Editing a nanobody against a Plasmodium ovale acyl-CoA binding protein

The target is a putative acyl-CoA binding protein from Plasmodium ovale: MNMTDLFDKCVQFINHLPKTEMMSVENKLLLYKYFKQGTIGKCNIVAPSMFRFEERKKYEAWKSIENLSKEEAKKKYVETVSSIYPNWNKEK

The starting nanobody, numbered sequentially along its chain like the target, is: QVQLVESGGGLVQSGDSLRLSCTASGRTFSDLGLGWYRQAPGKRRELVADISTDGTTNYADSVKGRFTISRDNTKDTVYLQMNSLKPEDTAVYYCNAENEYIWFDYWGKGTQVTVSS

All structures and binding effects described here are computed predictions, not measurements.

The first candidate combines D50L in CDR2 with D105W in CDR3, and predicted affinity decreases sharply. In the starting design, which serves as the reference, D50 forms a salt bridge with target R52 and D105 forms one with target K36. Uncharged leucine and tryptophan can maintain neither. The candidate has no reliable binding pose, so its new contacts are unknown.

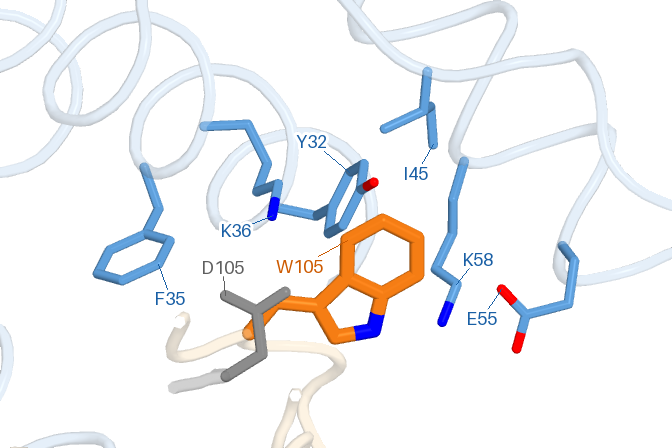
D105W is shown near target Y32, F35 and K36, with the old side chain gray, the new one orange and target residues blue. Here and below, any dashes link polar atoms that lie close in one sampled model; only those that persist from model to model count as bonds in the text.

E98K and Y101I, both in CDR3, make a much poorer predicted binder, again without a dependable pose. The reference's E98 pairs with target K58 while lying near the like-charged target E55, and lysine would swap which neighbor attracts and which repels. Y101 hydrogen-bonds to target K28 through its backbone, which isoleucine could in principle also do. Either edit could be responsible.

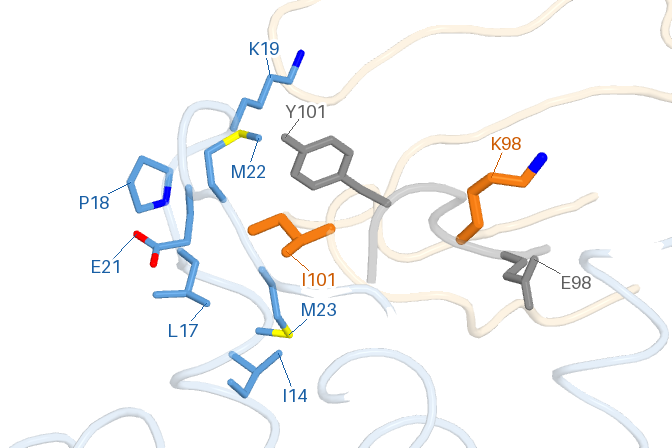
Y101I and E98K are shown, with target L17, P18, K19 and E21 among the residues drawn.

With T53S in CDR2 and I102T in CDR3, the modelled interaction gets stronger. Binder position 53 has no lasting target contact before or after. I102 lies against target I14 and N15; the smaller threonine keeps the I14 contact, and binder N99 gains a hydrogen bond to N15. Less bulk may let the loop settle around this polar residue, although the edits are not tested separately. Both carry forward into the new reference.

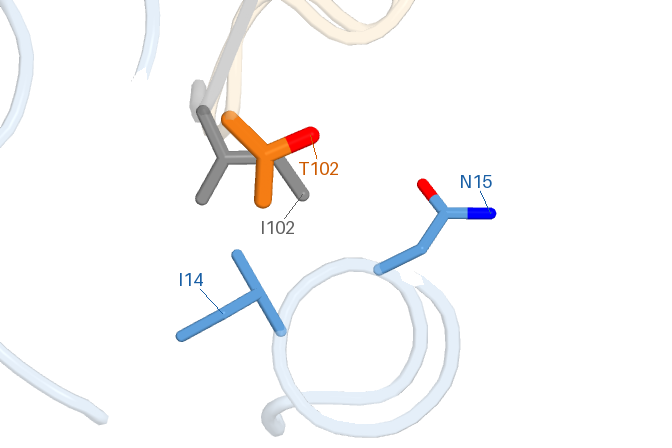
I102T is shown beside target I14 and N15.

The next candidate carries W103R and D105K in CDR3. Predicted affinity decreases greatly, and its placement on the target is uncertain. W103 normally rests against target K28, L29, Y32, E54 and K58, where a broad ring suits the hydrophobic groups and the carbon stems of the charged side chains. Arginine gives up that ring, while lysine at 105 would face target K36 with a like charge.

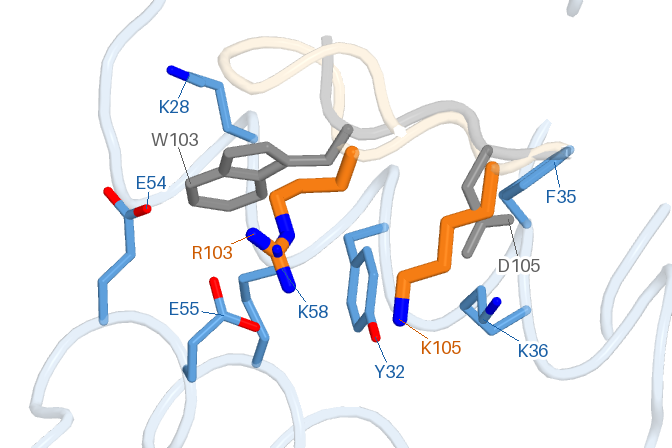
W103R and D105K, laid onto the earlier design's pose, are shown with target K28, Y32, K36 and K58.

Pairing D50E with E98G makes the modelled interaction much weaker. Glutamate keeps the charge that D50 offers target R52 but reaches farther. Glycine removes the salt bridge to target K58 and may loosen CDR3. No trustworthy pose emerges to show which change matters.

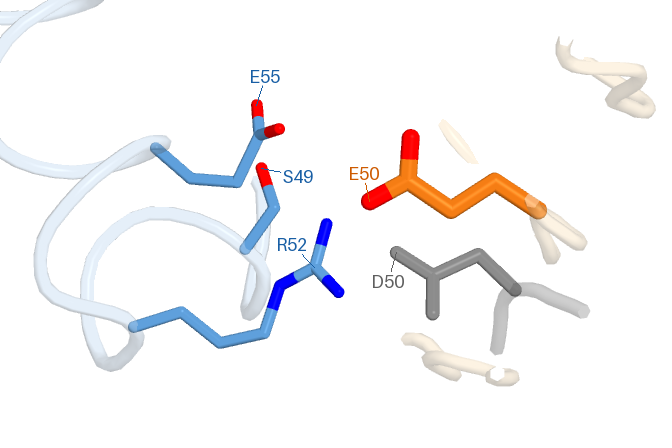
D50E is shown with target S49, R52 and E55.

N58L in CDR2 and E100R in CDR3 yield a far poorer predicted binder. Leucine touches target R52 as asparagine did. E100 only grazes target K28, and arginine grazes both K28 and E54. Elsewhere, binder F104 gains contacts with target I14, L31 and Y77, while N99 loses its hydrogen bond to target N15. This suggests an unfavorable shift of the loop, though the contacts do not fully explain so large a drop.

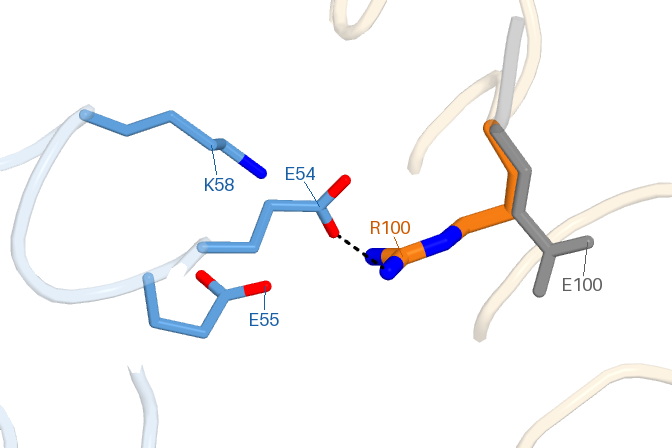
E100R is shown with target E54, E55 and K58.

Predicted affinity decreases steeply with W103E and F104S, and the pose becomes unreliable. These edits remove neighboring aromatic rings from CDR3: the tryptophan lying against target L29 and Y32, and the phenylalanine touching target V11, N15 and F35. Glutamate and serine offer little hydrophobic surface in exchange, and glutamate would also bring a negative charge near target E54.

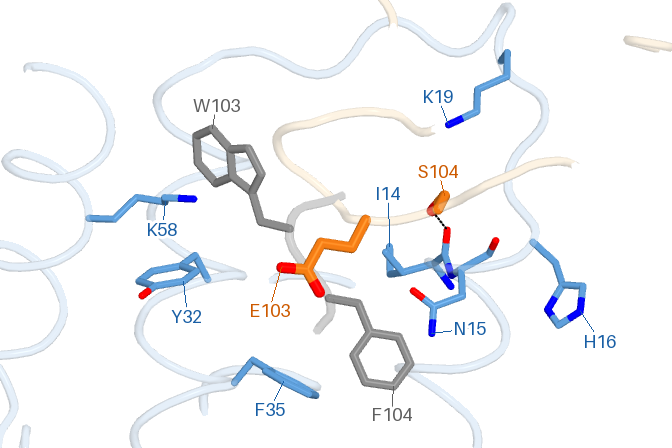
W103E and F104S are shown with target N15, Y32, F35 and K58.

Y101R together with F104T gives a better predicted binder. In the reference, Y101 touches target K19 and hydrogen-bonds to the backbone of target E21. Arginine keeps the K19 contact and the bond from its own backbone to target K28, but trades E21 for the backbone of target L17 and P18. Its long side chain, tipped with hydrogen-bond donors, suits the carbonyls of such a loop. T104 gives up target V11, stays against N15 and F35, and adds a hydrogen bond to N15. Either edit may supply the gain, and both join the reference.

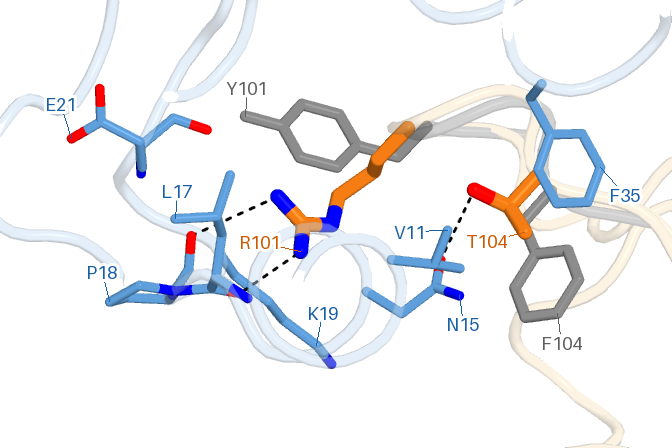
Y101R and F104T are shown with target N15, L17, P18, K19 and F35.

A candidate with E100D and D105H has a much weaker modelled interaction. Binder position 100 still just brushes target K28. H105 touches target Y32, F35 and K36, and binder W107 reaches target I40, but the salt bridge to K36 disappears. Binder R44 also loses contact with target I45 and V46, and T102 loses the hydrogen bond it makes to target N15 in the reference. The added contacts apparently cannot repay these losses.

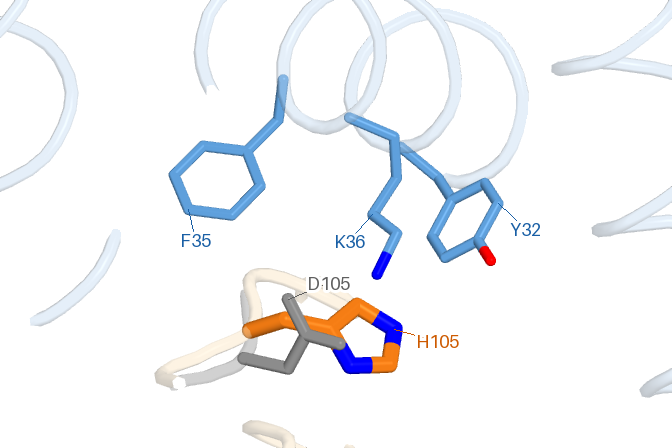
D105H is shown with target Y32, F35 and K36.

D50A with W103F decreases predicted affinity by a wide margin. Alanine loses the salt bridge to target R52, although binder N58 now hydrogen-bonds to that arginine. Phenylalanine keeps target K28, Y32 and K58 but no longer reaches L29 or E54, and binder T102 loses its bond to target N15. Both the missing charge and the smaller ring are plausible causes.

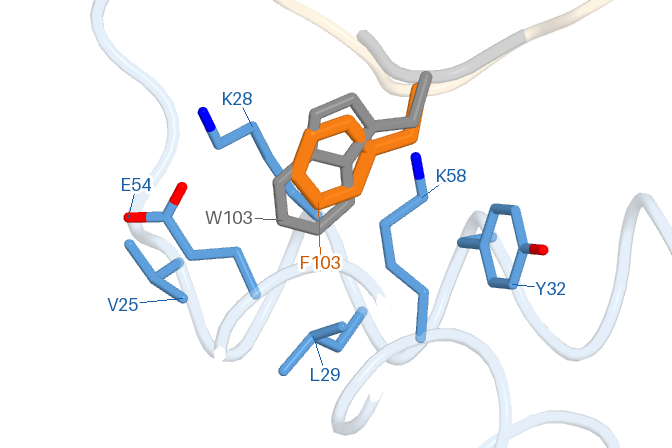
W103F is shown with target K28, L29, Y32, E54 and K58.

W103Y and T104M produce a poorer predicted binder. Tyrosine keeps the tryptophan's partners and adds a hydrogen bond to target E54, while binder E100 gains a backbone bond to target K28. Methionine, however, leaves target N15 and lies against L31, F35 and Y77. The hydrogen bonds to N15 from binder positions 99, 102 and 104 all vanish, which may outweigh the new contacts.

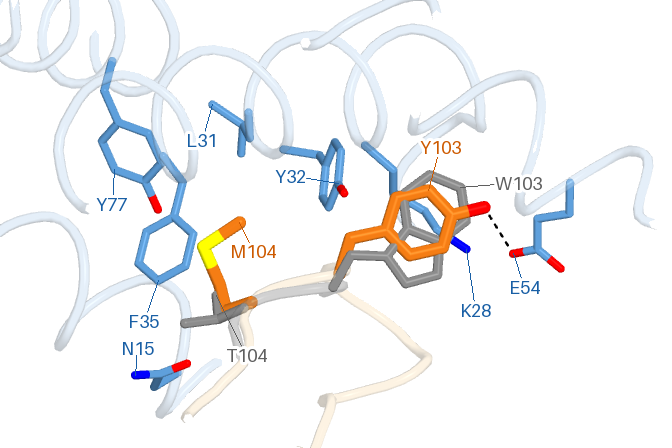
W103Y and T104M are shown with target N15, L31, F35, E54 and Y77.

With D31P in CDR1 and N58F, predicted affinity is essentially unchanged. Proline drops only a glancing contact with target K19, and phenylalanine sits against target R52 as asparagine did. Neither edit is kept.

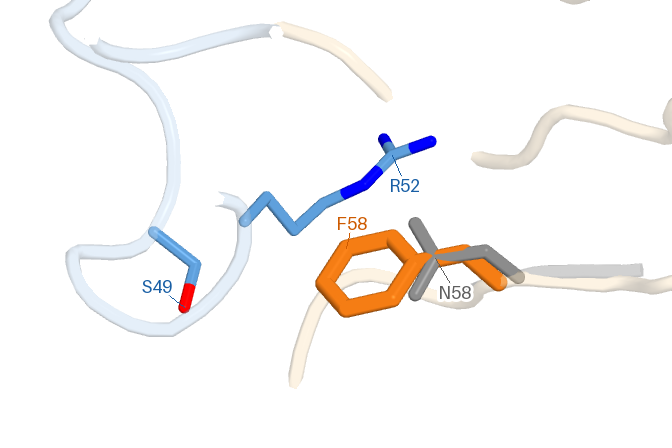
N58F is shown with target S49 and R52.

R27T in CDR1 and N58E also leave the modelled interaction about as strong as before. Threonine loses R27's hydrogen bond to the backbone of target N15. E58 makes only marginal contact with target R52, so a complementary charge nearby does not guarantee a salt bridge. The reference stays.

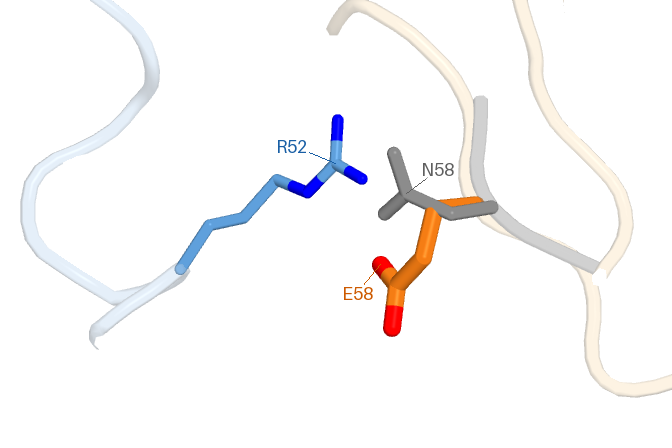
N58E is shown beside target R52.

R101I combined with D105Y is a much poorer predicted binder, with no convincing pose. Isoleucine's side chain cannot hydrogen-bond to the backbone of target L17 and P18, and tyrosine cannot form a salt bridge with target K36. Each edit removes a polar link, and their effects cannot be separated.

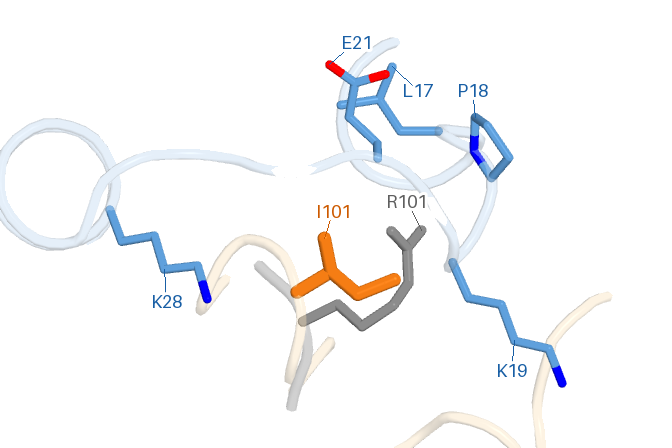
R101I is shown with target L17, P18, K19, E21 and K28.

N58F returns alongside E98T, and predicted affinity holds about level, so the reference is retained. F58 again touches target R52, while T98 has no persistent target contact. Losing the attraction to target K58 may be offset by relief from the repulsion of target E55. That salt bridge therefore seems dispensable, and its loss alone is unlikely to explain the earlier candidates containing E98K or E98G.

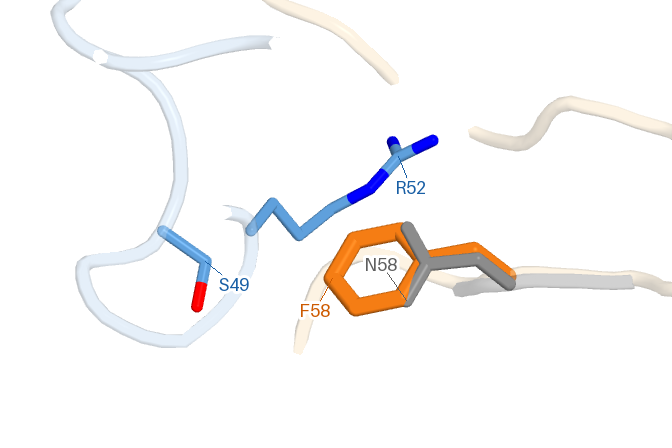
N58F is shown next to target S49 and R52.

With R101Y and W103F, the modelled interaction gets much weaker. The restored tyrosine keeps the backbone bond to target K28 but loses target L17, P18 and K19. Phenylalanine again misses target L29, and binder R44 loses contact with target V46. Both edited positions engage less of the target, which probably contributes to the drop.

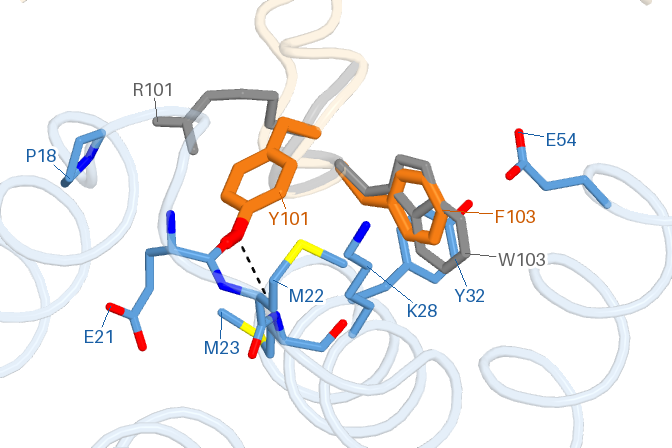
W103F and R101Y are shown with target P18, E21, K28, Y32 and E54.

The best design carries T53S, Y101R, I102T and F104T, and is a far better predicted binder than the start, with a confidently modelled interface: QVQLVESGGGLVQSGDSLRLSCTASGRTFSDLGLGWYRQAPGKRRELVADISSDGTTNYADSVKGRFTISRDNTKDTVYLQMNSLKPEDTAVYYCNAENERTWTDYWGKGTQVTVSS

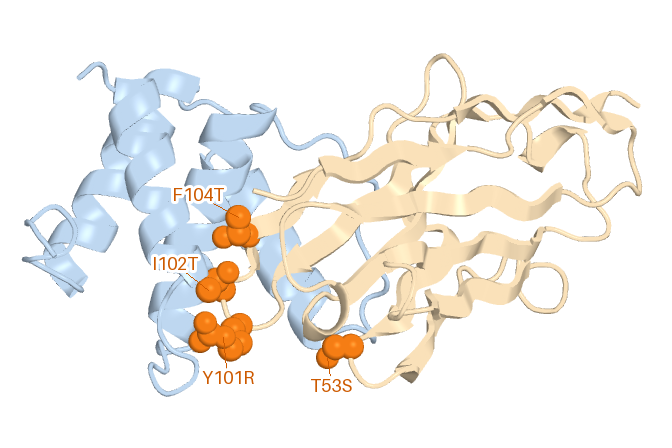
The final complex is shown with the target pale blue, the binder pale orange and the side chains that differ from the start as orange spheres.

The predictions favor an interface carried mainly by CDR3, although paired edits make each position's role an inference. They favor tryptophan at binder position 103, spanning target K28, L29, Y32, E54 and K58, and arginine at 101, reaching the backbone of target L17 and P18. Around target N15 they favor polar partners: N99, Y106 and small threonines at 102 and 104. Aspartates at binder positions 50 and 105 pair with target R52 and K36, while binder framework residues 44 to 46 hold the target loop from N44 to V46.

Binder positions 27, 31, 58 and 98 tolerate at least some substitutions. The predictions argue against replacing W103 or either salt-bridging aspartate, since every candidate that does so fares worse, and against hydrophobic contacts gained at the expense of the hydrogen bonds to target N15.